Designing a minibinder against a Corallococcus beta-barrel assembly-enhancing protease

The target was a beta-barrel assembly-enhancing protease from Corallococcus, possibly just one domain of it. The site was a broad, mostly helical surface where leucine-rich patches lay among charged side chains and short loops.

Target sequence: MVKESYRAQWERSRAYLETGDLGLALQELRDALTLAPDDAVLWEEIFNLSLLGGLTQNALAAALRLRQLAPENPNFIGLHAMAALLAGKLTEALPLFEEVLQRDPESVEARRQLARALDIAGQRGRVRTLLEEAVAKAPTDTGAPNDLAVHYLEHVPQEGPALAASVLGPVLEAHPQDPTTHFNLALALRLGEPAKARHHAQQVLQGGDKELRAKAQQLLSMIPA

Starting minibinder, 63 residues: MTEKEYRKLLAKAYRKFKKKLKNIEEYLDENGYLDPKKVGKYFIRFLMDVKKESGNNPILDKI

Modelled complex:
């Protein structure tokens, strides 16, 4: 919740953000901090703008400040883990993602974040289990089932396509137009059910962003007739 | 992967992410705040994509 004492700085930062002036937006937030040095809303916004600007050390500093303000808040531990990961501090980030999950054991997102960090680190032994647990908790969301489907396609050679299609069926029922789900189904089905794969890739062309549409067009050109 | 190799991967991922950073509105919630889930999600997605390209992703390379 934005405080009255720094509302002018906050509003100017929003205006700079709309025109893409991230440096000026950050300066307004720093000016607001002189008025409210312990305001978590300001520090969270500085964190986010710092990440967008590629200022990963500044994002890390903001996350550490947030942890000082609320040491047991798992959201701020998660920001610290993310900043460490994106600052190139892989060995610092992994225990922090573990702690987020430990403090919030029902979190689908904590499982997804830890799985991604472990995959980046090359420690894949737990990735499948974490993603399967996340899917069990949220089987029709577009997030965890697609993460798991991609893992199956990349790392489970013979059974992976069938496993990926199986976890994505319920997602498509709940989100019939989701382009990511369509794209991953097209990948999974491309060799065994090429007509269905072409249909899914065509759905991506209608609903996907520019990059995903380009990948779908490439995939369509490679699916057997 | 060593941290040195990881930092090279990060540099590549950041350049790709920054080239796509043209509509700041994609990262905002409906109240005009930056959404930490969207910011982190999109950058980590590019990081994952770059990692796959650096490892010669066998699915896309063989299609």
């Amino acid at each position: 919740m934005v405080k009255e004492s720094y509302r002018a700085q906050w509003e100017r930062s929003r205006a700079y953000l709309e025109t893409g002036d991230l440096g000026l937006a950050l300066q307004e937030l720093r000016d607001a901090l002189t008025l409210a040095p312990d305001d978590a809303v300001l520090w969270e916004e500085i964190f986010n703008l710092s990440l967008l600007g590629g200022l990963t050390q500044n994002a890390l500093a903001a996350a550490l400040r947030l942890r000082q303000l609320a040491p047991e808040n798992p959201n701020f531990i998660g920001l610290h883990a993310m900043a460490a990961l994106l600052a190139g501090k892989l060995t610092e980030a992994l225990p922090l993602f573990e702690e987020v999950l430990q403090r919030d054991p029902e979190s689908v997102e904590a499982r997804r974040q830890l799985a991604r960090a472990l995959d980046i680190a090359g420690q894949r032994g737990r990735v499948r289990t974490l993603l399967e647990e996340a899917v069990a908790k949220a089987p029709t969301d577009t997030g965890a089932p697609n993460d798991l489907a991609v893992h199956y396609l990349e790392h489970v050679p013979q059974e992976g396509p069938a496993l990926a299609a199986s976890v994505l069926g319920p997602v498509l029922e709940a989100h019939p137009q989701d382009p990511t789900t369509h794209f991953n189904l097209a990948l999974a089905l491309r060799l065994g059910e090429p007509a269905k794969a072409r249909h899914h890739a065509q759905q991506v062309l209608q609903g996907g962003d520019k990059e995903l549409r380009a990948k779908a067009q490439q995939l369509l050109s490679m699916i057997p007739a | 992967m060593t941290e040195k190799e990881y930092r090279k991967l990060l540099a590549k991922a950041y350049r790709k992410f920054k080239k796509k950073l043209k509509n700041i509105e994609e990262y905002l919630d409906e109240n005009g705040y930056l959404d930490p889930k969207k910011v982190g999600k999109y950058f980590i997605r590019f990081l994952m994509d770059v990692k796959k390209e650096s490892g010669n992703n066998p699915i896309l390379d063989k299609i």

All structures and binding outcomes here came from computation rather than measurement. Each step edited the baseline, meaning the best binder so far, and was compared with it.

Step 1. With methionine in place of Asp49, in the binder's second helix, predicted affinity was higher. The aspartate had formed a salt bridge with the target's Lys215 but also sat near the like-charged Glu211. Methionine made no steady contact, so any benefit may have come from relieving that repulsion, or from new contacts at the binder's N-terminus. Met49 was carried forward.

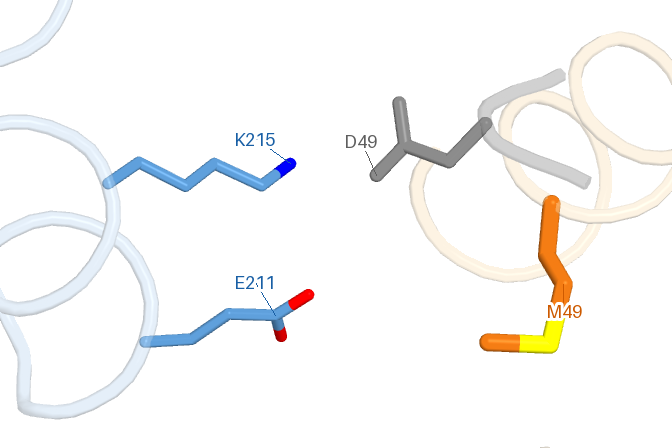
Methionine in place of Asp49 near the target's Glu211 and Lys215, with the old side chain gray, the new one orange and target residues blue. Dashes in these pictures mark polar contacts in a single prediction; the text follows the consensus of the predictions, so the two can differ.

Step 2. Lysine in place of Leu34, in the loop between the binder's first two helices, was predicted to weaken binding greatly. Leucine had nestled against the target's Glu45, Asn48 and Leu49, with a backbone hydrogen bond to Glu45. Lysine kept none of this, and nearby loop contacts went too, suggesting that the spot suited a nonpolar side chain.

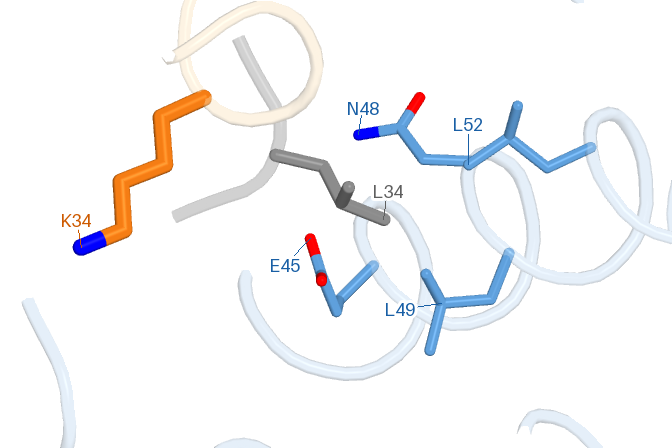
Lysine in place of Leu34, with the target's Glu45, Asn48, Leu49 and Leu52.

Step 3. Arginine in place of Tyr33, in the same loop, was predicted to bind better. Tyrosine had touched the target's Met1, Val2, Trp10 and Val41. Arginine gave up the first two, kept Trp10 and Val41, and added a salt bridge to Glu44. Its long stem and charged tip probably let it pack and pair at once. Arg33 joined the baseline.

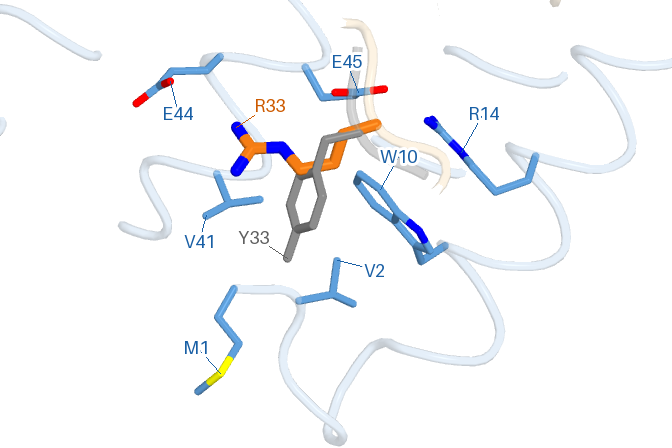
Arginine in place of Tyr33, with the target's Trp10, Val41 and Glu44.

Step 4. Lysine in place of Glu3, aspartate in place of Asn31 and lysine in place of Arg33 together gave a much lower predicted affinity. Glu3, in the binder's first helix, had hydrogen-bonded to the backbone of the target's Leu90 and Thr91 and to the Thr91 side chain; Lys3 held nothing steadily. Lys33, though still positive, kept only the target's Trp10. Position 31 had no lasting contact either way. Either lysine could have caused the drop.

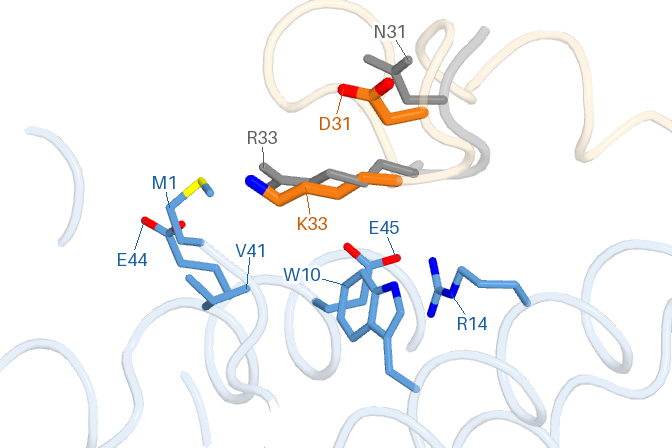
Lysine in place of Arg33 and aspartate in place of Asn31, with the target's Trp10, Val41 and Glu44.

Step 5. Threonine in place of Lys18, in the binder's first helix, left predicted affinity about the same. Neither residue engaged the target steadily, and Lys18 stayed.

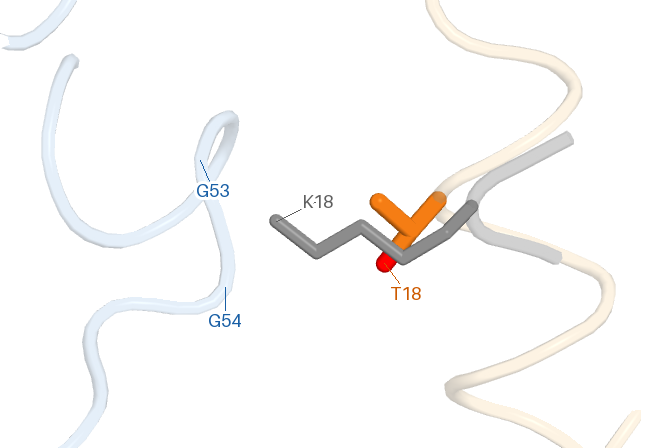
Threonine in place of Lys18, with the target's Gly53 and Gly54.

Step 6. Tyrosine in place of Phe17, phenylalanine in place of Tyr42 and tyrosine in place of Phe43 were together predicted to strengthen binding. In the first helix, Phe17 had lacked a steady contact, whereas Tyr17 lay against the target's Leu52 and hydrogen-bonded to its backbone. In the second, Phe42 added the target's Leu51 to an existing Leu52 contact, while Tyr43 lost Leu51 but kept Met82 and Leu86. The new hydrogen bond and rearranged packing were plausible contributors, though no edit was isolated. All three were kept.

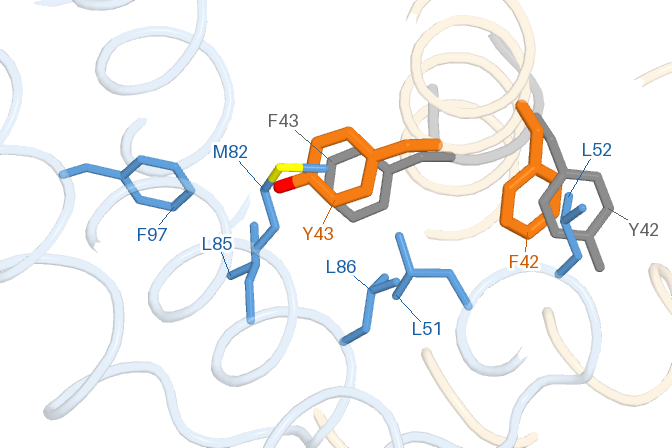
Tyrosine in place of Phe43 and phenylalanine in place of Tyr42, with the target's Leu51, Leu52, Met82 and Leu86.

Step 7. Lysine in place of Leu34, now on the updated baseline, was expected to be a far weaker binder. Leucine had rested on the target's Glu45, Asn48, Leu49 and Leu52. The variant could not be placed reliably, so its contacts were unknown, but the result again suggested that a charge fitted poorly here.

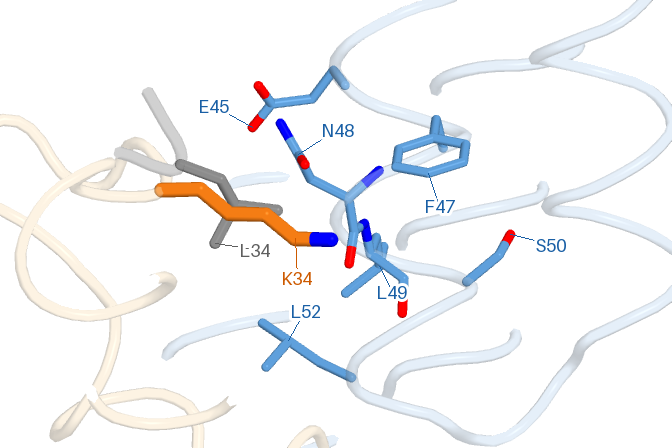
Lysine in place of Leu34, laid onto the earlier design's pose, with the target's Glu45, Asn48, Leu49 and Leu52.

Step 8. A variant with methionine in place of Leu34, tyrosine in place of Phe46 and alanine in place of Leu60 was predicted to bind worse. Met34 preserved the leucine's contacts, and Tyr46 still met the target's Leu86. Ala60, in the third helix, no longer reached the target's Glu154 and Leu187. That made it a suspect, but the binder's Tyr17, Phe42 and Lys51 also lost packing, and the cause remained open.

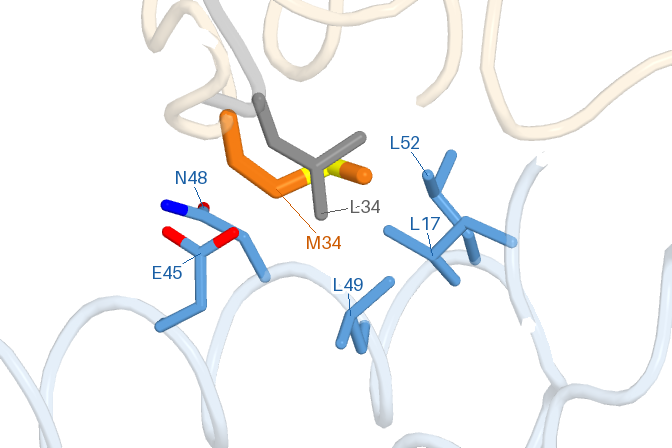
Methionine in place of Leu34, with the target's Glu45, Asn48, Leu49 and Leu52.

Step 9. Methionine in place of Glu25, phenylalanine in place of Tyr43 and aspartate in place of Met49 made little difference to predicted affinity. Loop residue Met25 settled on the target's Leu17 and Glu18, which glutamate had only grazed. Phe43 added the target's Leu85, and Asp49 again approached its Glu211. Either gains and losses cancelled, or positions 43 and 49 mattered little in this setting. The baseline stood.

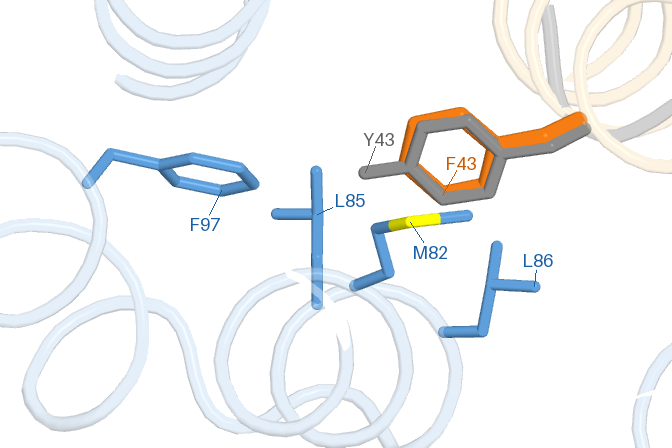
Phenylalanine in place of Tyr43, with the target's Met82, Leu85 and Leu86.

Step 10. With leucine in place of Arg33, predicted affinity was much lower. Leucine still touched the target's Trp10 but lost Val41 and the Glu44 salt bridge. Charge alone seemed an incomplete explanation, since the earlier tyrosine was also neutral; reaching Val41, as tyrosine and arginine both did, may have mattered too.

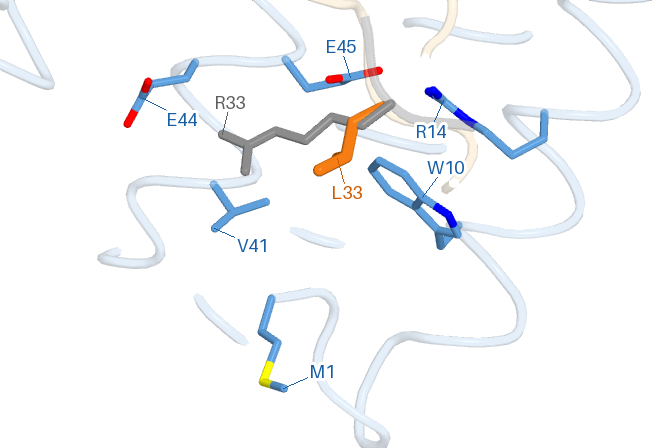
Leucine in place of Arg33, with the target's Trp10, Val41 and Glu44.

Step 11. Aspartate in place of Leu28, methionine in place of Arg33 and leucine in place of Phe46 were predicted to weaken binding sharply. In the loop, Asp28 turned a glancing contact with the target's Arg14 into a salt bridge, but Met33 retained only Trp10. Leu46 lost the ring's contact with the target's Leu86, and the binder's Tyr17 let go of Leu52. The new ion pair apparently could not offset these losses.

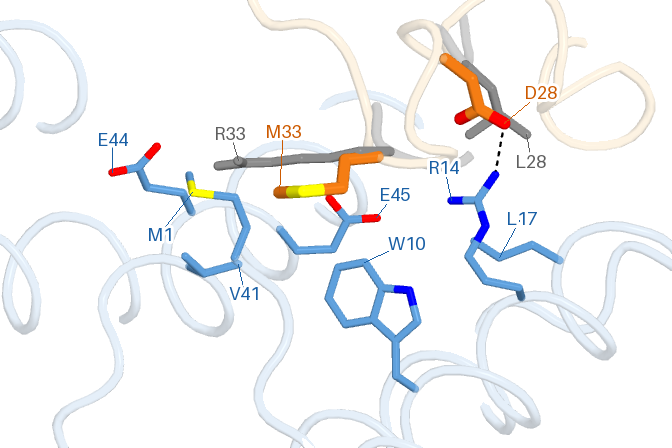
Methionine in place of Arg33 and aspartate in place of Leu28, with the target's Trp10, Arg14, Val41 and Glu44.

Step 12. Valine in place of Glu3 was expected to be a weaker binder. Unable to make glutamate's side-chain hydrogen bonds to the target's Leu90 and Thr91, it merely brushed Ala87 and Gly88. The binder shifted, and its Tyr6 moved from the target's Leu85 and Leu90 to Leu86. Glu3 therefore seemed to hold the first helix in register.

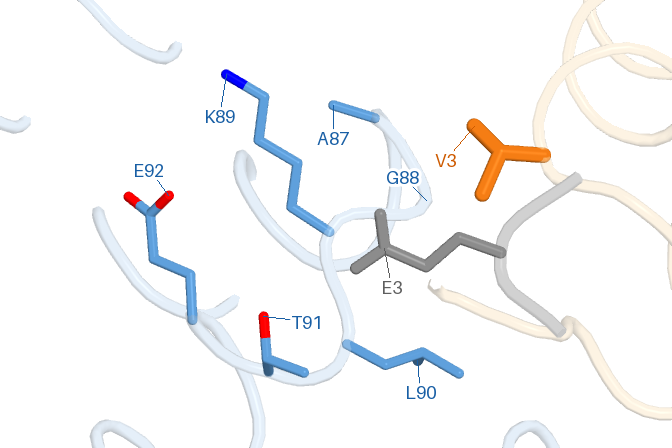
Valine in place of Glu3, with the target's Ala87, Gly88, Leu90 and Thr91.

Step 13. Lysine in place of Glu3, tyrosine in place of Arg7 and tyrosine in place of Phe42 gave a lower predicted affinity. Lys3 found no steady partner, position 7 switched its hydrogen bond from the target's Gly88 backbone to that of Ala87, and Tyr42 lost the target's Leu51. The binder shifted much as with valine, suggesting that losing Glu3 contributed.

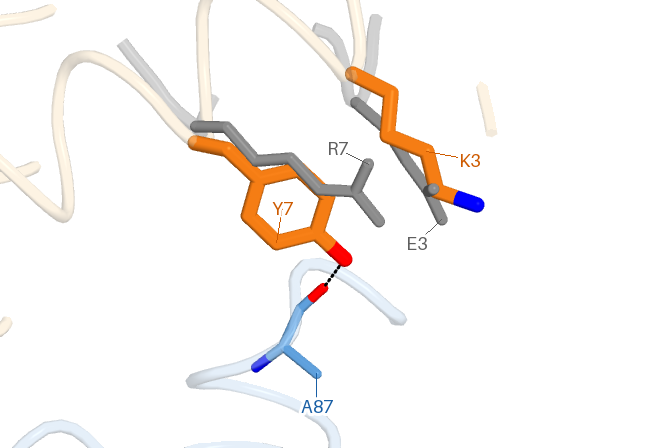
Lysine in place of Glu3 and tyrosine in place of Arg7, with the old binder laid onto the new pose and the target's Ala87 drawn.

Step 14. Methionine in place of Glu25, this time alone, was predicted to bind about as well as the baseline. It again covered the target's Leu17 and Glu18 more fully than glutamate, without evident benefit, and was not kept.

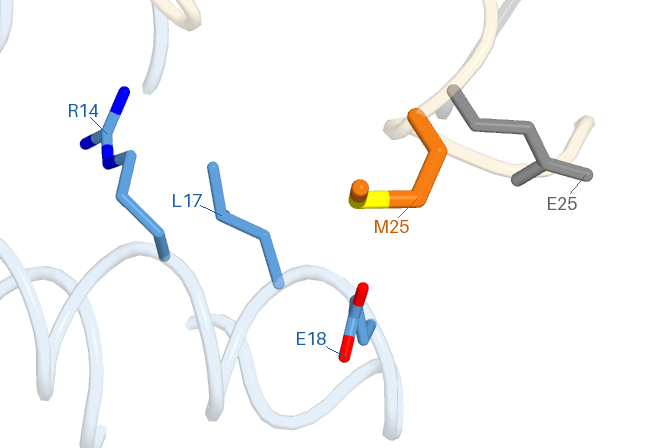
Methionine in place of Glu25, with the target's Arg14, Leu17 and Glu18.

Step 15. Asparagine in place of Arg33 was predicted to bind far worse. No dependable model of the complex emerged. Presumably this short, neutral side chain could not span the target's Trp10, Val41 and Glu44 as arginine had.

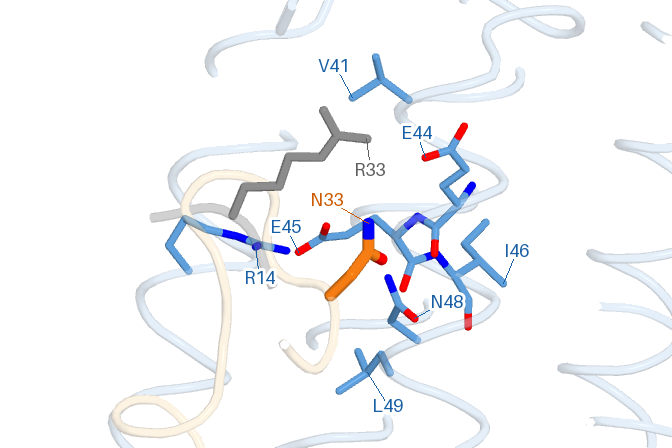
Asparagine in place of Arg33, laid onto the earlier design's pose, with the target's Val41, Glu44 and Glu45.

Step 16. Isoleucine in place of Leu60 left predicted affinity essentially unchanged. These similarly sized nonpolar residues both rested on the target's Glu154 and Leu187, and leucine stayed.

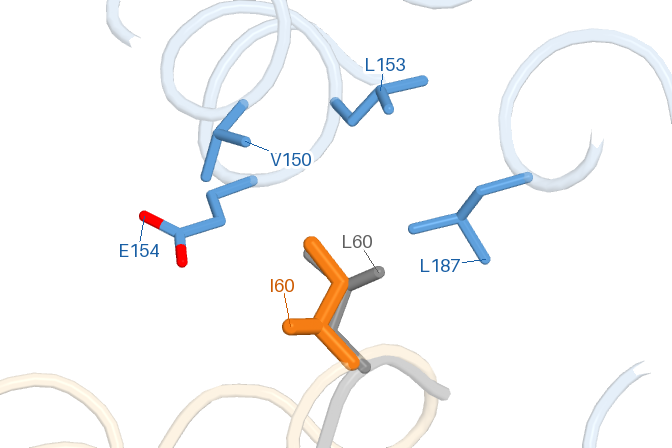
Isoleucine in place of Leu60, with the target's Glu154 and Leu187.

The best design came from step 6 and carried Tyr17, Arg33, Phe42, Tyr43 and Met49. Its interface was modelled with confidence, and its predicted affinity was much higher than that of the starting binder.

Final sequence: MTEKEYRKLLAKAYRKYKKKLKNIEEYLDENGRLDPKKVGKFYIRFLMMVKKESGNNPILDKI

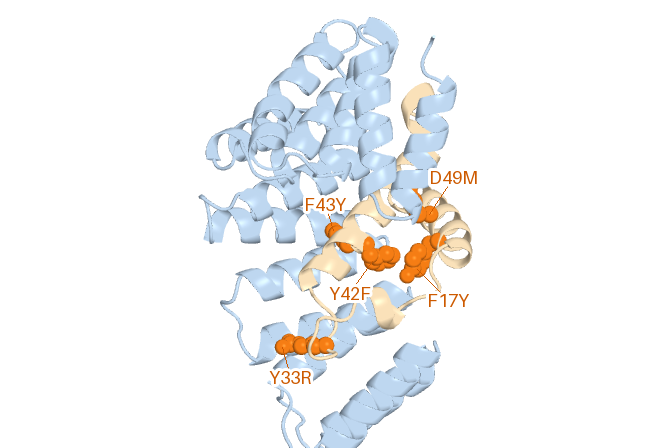
The final complex, with the target pale blue, the binder pale orange and side chains that differ from the start as orange spheres.

For this target, the predictions most clearly favored three binder residues: glutamate at position 3, hydrogen-bonding to the target's Leu90 and Thr91; arginine at 33, lying across its Trp10 and Val41 while pairing with Glu44; and leucine at 34, against its Glu45, Asn48, Leu49 and Leu52. On evidence from combined edits, they also favored tyrosine at 17 and phenylalanine at 42 around the target's Leu52, and perhaps a ring at 46 against its Leu86. Position 60 accepted leucine or isoleucine, the edits at 18 and 25 changed little, and the preference for methionine over aspartate at 49 was clear only early on. The predictions argued against lysine at 34, against leucine or asparagine at 33, and against giving up Glu3.